# Nanobody mutations against a heavy-metal-associated domain protein

The target was a heavy-metal-associated domain-containing protein from Candidatus Faeciplasma.

Target sequence: MLFSPGKTETLCVEGMKCAHCKKSVENAAVGVKGVKKAEAELSGGVLTLTIDKDAPEAVLDEVVAAVNACGFKAHR

Starting nanobody, numbered sequentially along the chain: DVQLVESGGGLVQPGGSLRLSCAASESIAGVLFLAWYRQGPGEQRELVAVINSDGMTYYADSVKGRFTISRDNAKNMVYLLMSNLRPEDTAVYYCNRLSAGPWGQGTQVTVSS

Predicted complex (target, then binder):
């Protein structure tokens, strides 16, 4: 069985002010089923996600909710 | 893996309150995110509230200030306290992890005068 590399999506995240914020956002995102990897950029407020190719579209909304549940302001 | 069973729904008047319960088949203490969803008549299922393992919460704008999600890890329970209910809150409510499924049977909430 071959692993798919996944697909890349991006979200905007406000409120990331330091390295701890970056880590918190990344940890929240990977806590959502279907997210393989998450990378947050402090300077641009961008969260880049690698998600399973077969993951439902709802995964992005769930990542927004997860990041916001940690005290940030994520949106598409 | 964790089975979640919703209960506590019913018929309530506008402005009323109701508390939904969600019983987990296994410990939820290590579960990073637990959530309530709802699906109204003819609508897609929507995320309503999320609680993380530290007790921090997120709410959809439509319910913010009116609904409160909580978790009791000792009892393996998740709750949704709904206040100031409106007819548009009428839906089947589901408890789940942050995922697209599988879904339980849900619990019906009907807000009508």
């Amino acid at each position: 069985m071959l692993f798919s590399p996944g697909k890349t999506e991006t979200l905007c995240v406000e409120g990331m002010k330091c390295a701890h914020c970056k880590k918190s956002v990344e940890n929240a995102a990977v806590g959502v089923k279907g997210v393989k990897k998450a990378e947050a950029e402090l300077s641009g407020g961008v969260l880049t996600l690698t998600i399973d190719k077969d993951a439902p579209e709802a995964v992005l909304d769930e990542v927004v909710a997860a990041v916001n549940a940690c005290g940030f302001k994520a949106h598409r | 893996d964790v089975q979640l069973v919703e209960s506590g729904g019913g018929l309530v008047q506008p402005g009323g309150s109701l508390r939904l319960s969600c019983a987990a088949s296994e410990s939820i203490a290590g579960v990073l995110f637990l959530a309530w969803y709802r699906q109204g008549p003819g609508e897609q299922r929507e995320l309503v509230a999320v609680i993380n393992s530290d007790g921090m919460t997120y709410y959809a704008d439509s319910v913010k200030g009116r609904f409160t999600i909580s978790r009791d890890n000792a009892k393996n329970m998740v709750y949704l306290l709904m206040s100031n209910l409106r007819p548009e809150d009428t839906a089947v409510y589901y408890c789940n992890r942050l995922s697209a499924g599988p879904w339980g049977q849900g619990t019906q909430v009907t807000v009508s005068s």

The structures and binding effects below were all computed, so read them as predictions rather than measurements.

## F33H

F33H in the binder's CDR1 produced looser predicted binding than the starting sequence, which was the initial reference and remained so. Histidine offered a smaller, more polar ring than phenylalanine, but neither design could be placed reliably on the target, so no contact explained the difference.

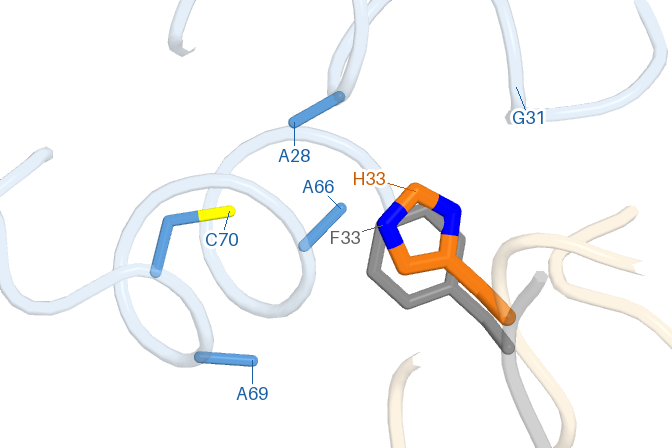
F33H, with the old side chain in gray, the new one in orange, and target A28, G31, A66, A69 and C70 in blue. Dashes in these pictures mark polar contacts in a single prediction; some don't hold up in repeat predictions, and the text doesn't count them.

## Y58W

The binder's CDR2 was changed by Y58W, and predicted binding improved. The nanobody now had a defined position, with W58 lying against target A65 and A69. These helical alanines have only methyl side chains, which probably left a shallow surface suited to a broad indole ring. This design became the reference.

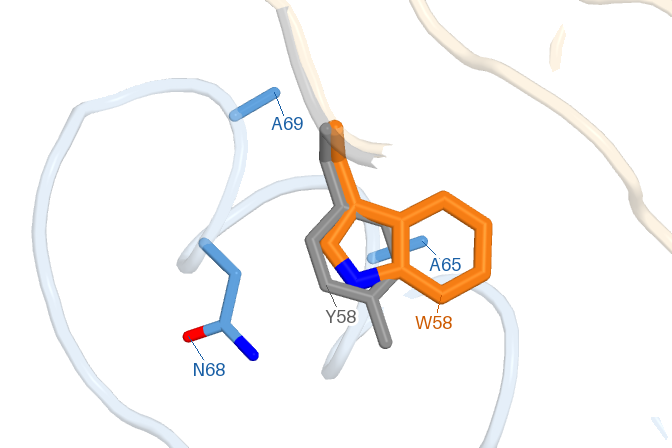
Y58W beside target A65, N68 and A69.

## N52W

Versus the reference, N52W in CDR2 was predicted to bind far worse and was dropped. The asparagine had only grazed target A69 and C70, and with tryptophan no dependable binding arrangement emerged. There may have been too little room for a large ring so close to the helix.

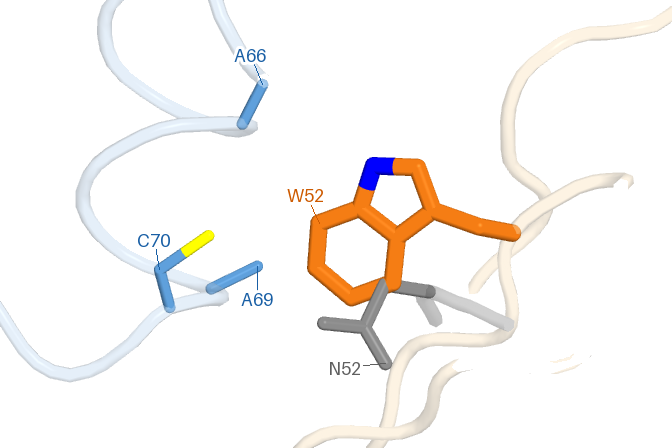
N52W with target A66, A69 and C70.

## W58E

Against the target, the W58E form was predicted to perform worse than the reference. W58 had covered target A65 and A69, whereas the glutamate design had no well-defined complex. A carboxylate was probably a poor partner for those methyl groups, and tryptophan stayed.

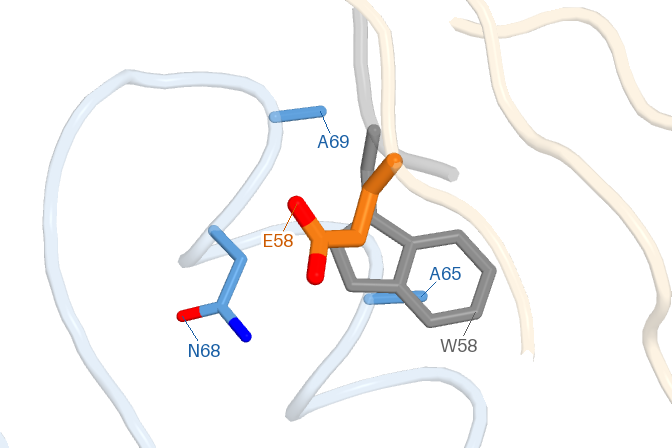
W58E next to target A65, N68 and A69.

## M56I

The M56I variant in CDR2 was expected to bind less strongly and was not kept. Methionine had rested against target A69 and C70, and after the swap the binder's placement became uncertain. Both side chains are hydrophobic, so shape may have mattered: isoleucine branches near the backbone and lacks methionine's flexible reach.

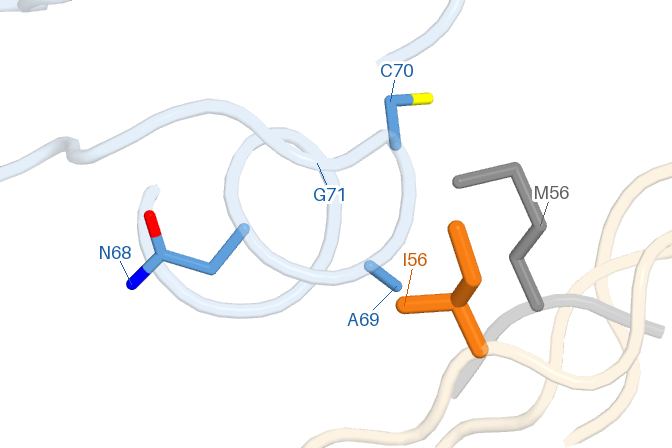
M56I with target N68, A69, C70 and G71.

## S99Y

S99Y in the binder's CDR3 gave looser computed binding than the reference, so serine stayed. S99 had touched K33 in a target loop, while the tyrosine design found no reliable orientation. A bulky, rigid ring may have been hard to fit beside that lysine.

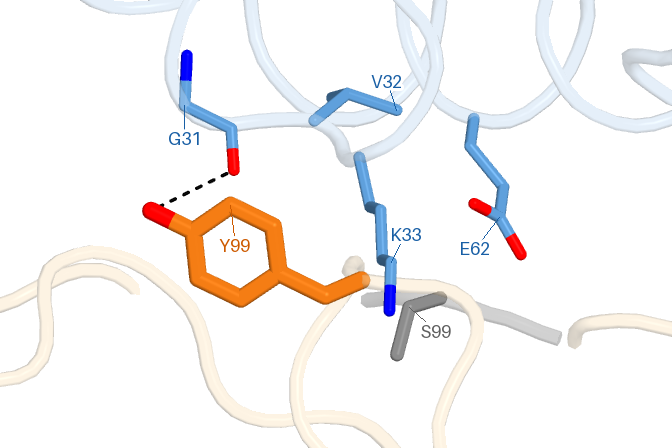
S99Y near target G31, V32, K33 and E62.

## F33L and S99T

The binder received F33L and S99T together, and a large predicted impairment followed. In the reference, F33 had contacted target A28, A66 and C70, and S99 had met target K33. The double mutant could not be positioned with confidence and was discarded. Losing the flat ring, adding a branch at position 99, or both could have been responsible.

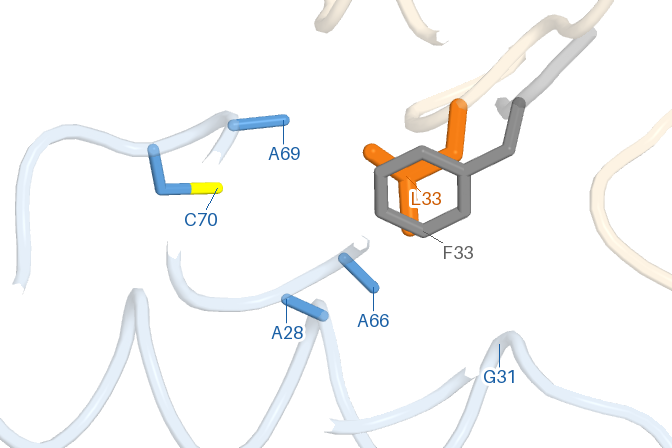
F33L among target A28, G31, A66, A69 and C70.

## A100W

Compared with the reference, A100W in CDR3 was predicted to bind far better. Alanine had reached only target P56, while tryptophan kept that contact and extended to target A58. Aromatic rings often sit well against proline, and the wider nonpolar coverage probably drove the gain. The new reference carried Y58W and A100W.

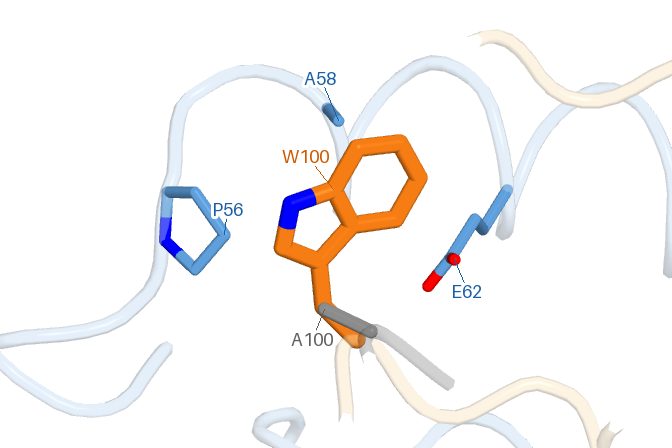
A100W with target P56, A58 and E62.

## G101H

The G101H form performed far worse than the reference in the predictions and was set aside. This CDR3 glycine had brushed target K33, but histidine made no consistent contact. Binder W100 also left target P56 and picked up target K33, while binder F33 lost target G31. The loop may have needed glycine's backbone freedom to position W100.

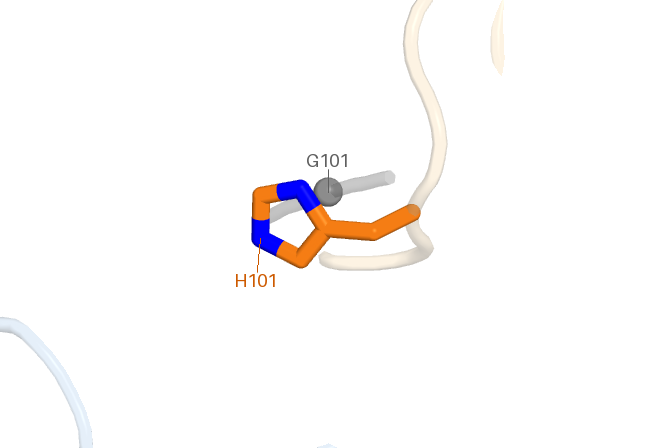
G101H, with no target residue near enough to be drawn.

## W100L

The W100L variant was expected to bind far less strongly, so tryptophan was retained. Leucine held neither target P56 nor A58, and binder F33 slipped away from target G31. Hydrophobicity alone seemed insufficient here; the reach and flat face of the indole probably counted.

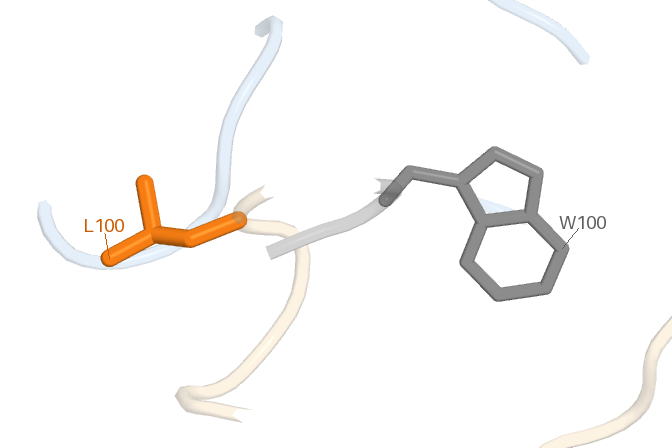
W100L, with the old binder superimposed on the new pose and no target residue close enough to show.

## L98F

L98F in CDR3 produced looser modelled binding than the reference and was not adopted. Phenylalanine kept leucine's contacts with target V32, E62 and A66, but lost the hydrogen bond between its backbone and that of target K33. Binder F33, Y37 and S99 also lost their packing against target G31, E62 and K33, respectively, while W100 gained contact with that lysine. The larger ring may have nudged the loop out of register.

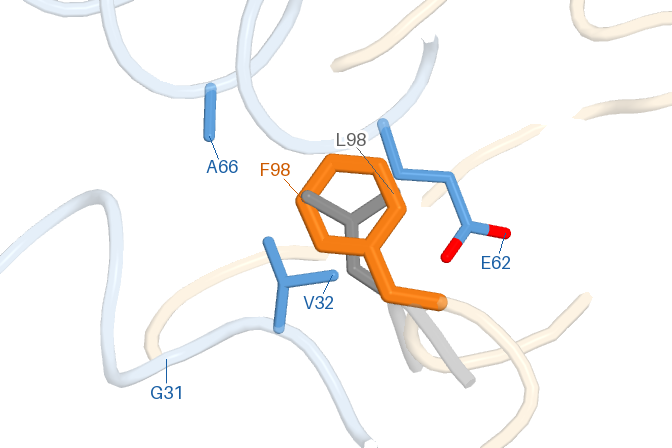
L98F beside target G31, V32, E62 and A66.

## S99Q

The binder was changed by S99Q, and predicted binding was enhanced. Serine and glutamine both contacted target K33, so no new partner accounted for the gain. A longer, flexible polar side chain may simply have lain better along the lysine. S99Q joined Y58W and A100W in the reference.

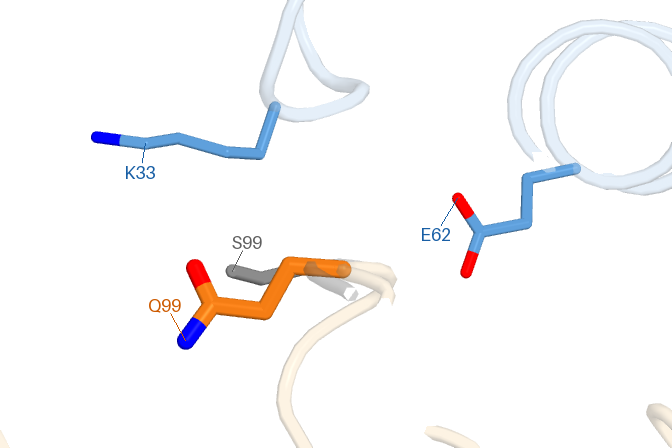
S99Q with target K33 and E62.

## Q99A

Versus the updated reference, Q99A was computed to bind far worse and was dropped. Alanine still touched target K33, so the contacts left the size of the loss unexplained. A lone methyl group plausibly offered the lysine less surface than glutamine had, and it had no polar end.

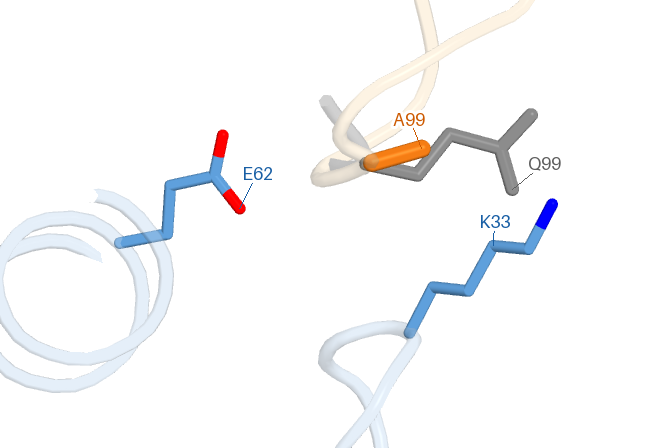
Q99A near target K33 and E62.

## L98M

Against the target, the L98M form was predicted to fare far worse than the reference. Methionine stayed against target E62 and A66 but lost target V32 and the backbone hydrogen bond to target K33.

The effects spread: binder W100 traded target A58 for K33, and binder M56 lost target A69. That alanine instead met binder V50 and accepted a hydrogen bond to its backbone from binder N52. These new contacts apparently did not compensate, and leucine stayed.

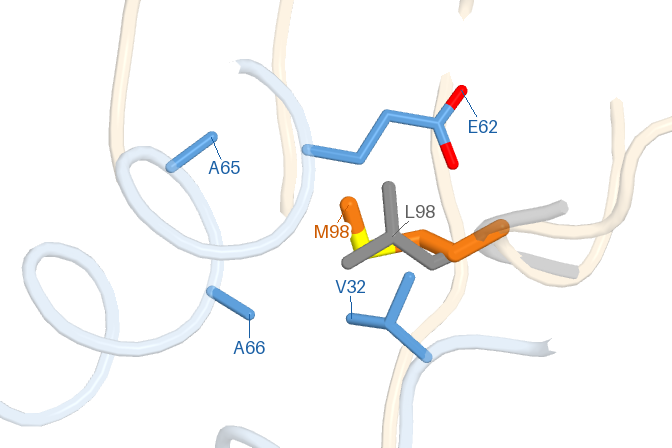
L98M among target V32, E62, A65 and A66.

## M56W

The M56W variant was expected to bind much less strongly and was discarded. Where methionine had fitted against target A69 and C70, tryptophan only skimmed A69. The backbone hydrogen bond between binder L98 and target K33 also disappeared, suggesting that extra bulk in CDR2 had disturbed the seating of CDR3.

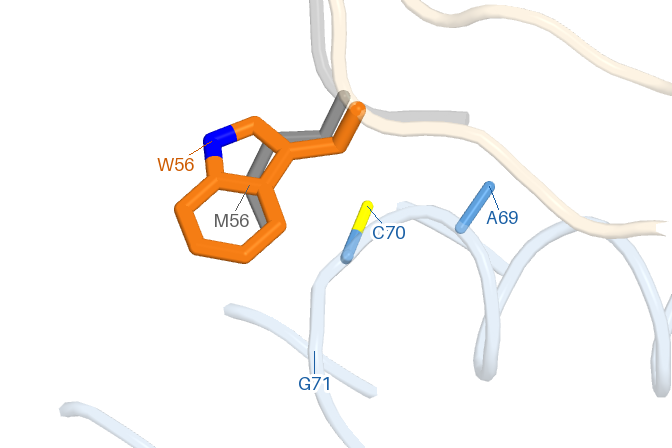
M56W beside target A69, C70 and G71.

## F33M and L98H

F33M and L98H together produced far looser predicted binding, leaving the reference unchanged. F33 had covered target A28, G31, A66 and C70, while L98 had contacted target V32, E62 and A66 and bonded to the K33 backbone. No trustworthy complex remained. Removing the phenyl ring or putting a polar ring in leucine's place could each have hurt, but their effects could not be separated.

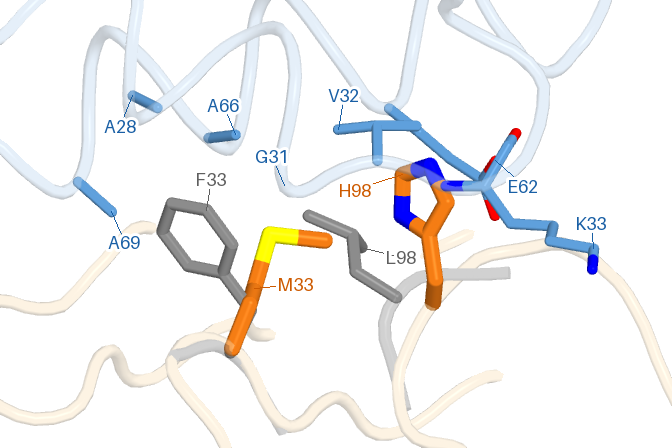
F33M and L98H overlaid on the earlier design's pose, with target A28, G31, V32, K33, E62, A66 and A69.

## L98Y

The binder was changed by L98Y, and predicted binding was severely impaired. Leucine's fit against target V32, E62 and A66 and its backbone bond to target K33 gave way to an uncertain placement. Together with the phenylalanine and methionine results, this suggested a site matched to leucine's compact, branched shape, and L98 was kept.

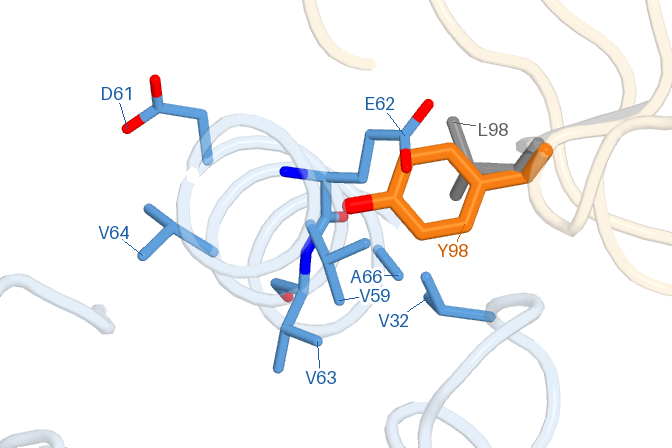
L98Y overlaid on the earlier design's pose, with target residues including V32, E62 and A66.

## Q99E

Versus the reference, Q99E was predicted to bind about equally well, and glutamine was retained. Glutamate kept the contact with target K33, yet its negative charge brought no clear benefit beside the lysine. The two side chains are similar in size, so length and flexibility probably mattered more than charge.

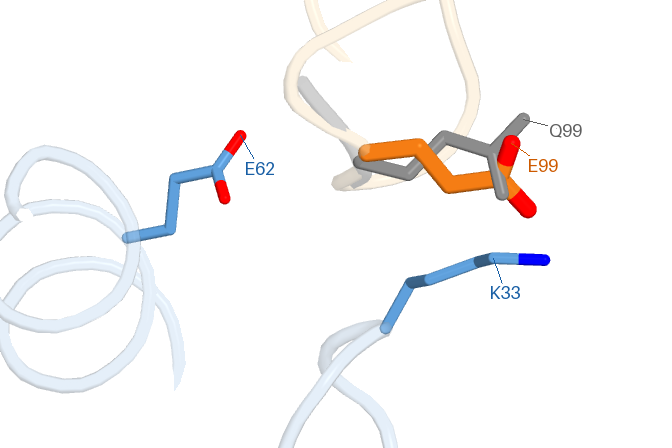
Q99E next to target K33 and E62.

## G55S and T57A

The form carrying G55S and T57A in CDR2 performed better than the reference in the predictions and replaced it. Position 55 had no lasting target contact before or after. T57 had lightly touched target N68 and A69, and A57 grazed only A69. These contacts did not explain the gain, and neither mutation was tested alone.

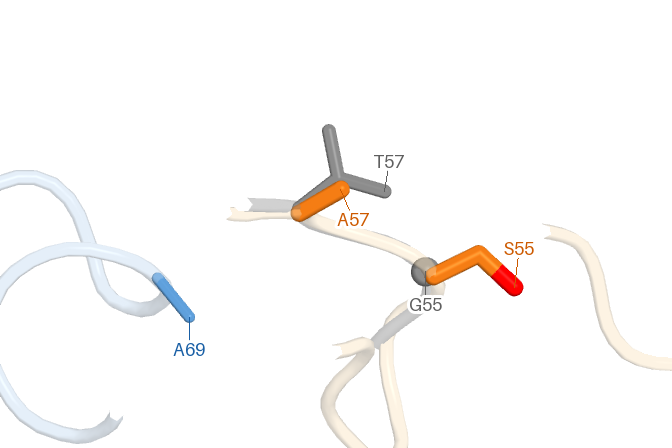
G55S and T57A with target A69.

## What the predictions favored

The best design combined G55S, T57A, Y58W, S99Q and A100W. It was predicted to bind far better than the starting nanobody and had a confidently modelled interface.

Final sequence: DVQLVESGGGLVQPGGSLRLSCAASESIAGVLFLAWYRQGPGEQRELVAVINSDSMAWYADSVKGRFTISRDNAKNMVYLLMSNLRPEDTAVYYCNRLQWGPWGQGTQVTVSS

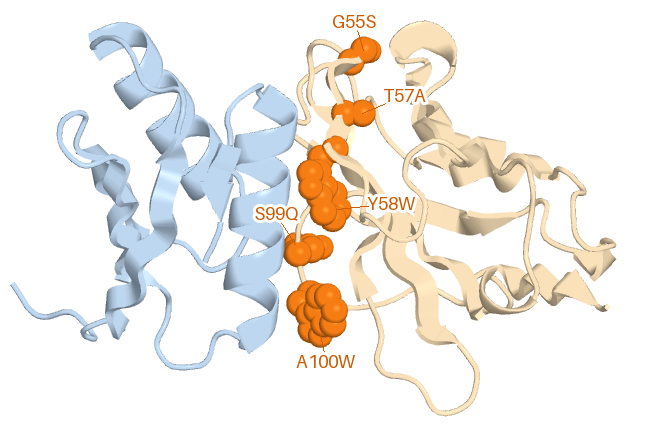
The whole final complex, with the target in pale blue, the binder in pale orange, and side chains that differ from the start as orange spheres.

The predictions favored broad rings over the target's small nonpolar residues. Binder W58 covered target A65, N68 and A69, binder W100 covered target P56 and A58, and binder F33 lay across target A28, G31, A66 and C70. From the framework, Y37 and L47 both contacted target E62, with Y37 also forming a hydrogen bond to it.

Elsewhere in the binder, shape appeared to matter more than bulk. Position 98 favored leucine, which fitted against target V32, E62 and A66 while keeping the backbone bond to target K33. Position 56 favored flexible methionine against target A69 and C70, and position 99 favored a long, flexible polar side chain, glutamine or glutamate, beside target K33. S55 and A57 were supported only as a pair.

The predictions argued against aromatic rings at binder positions 52, 56, 98 and 99, histidine at 33 or 101, isoleucine at 56, alanine at 99, and giving up either W58 or W100.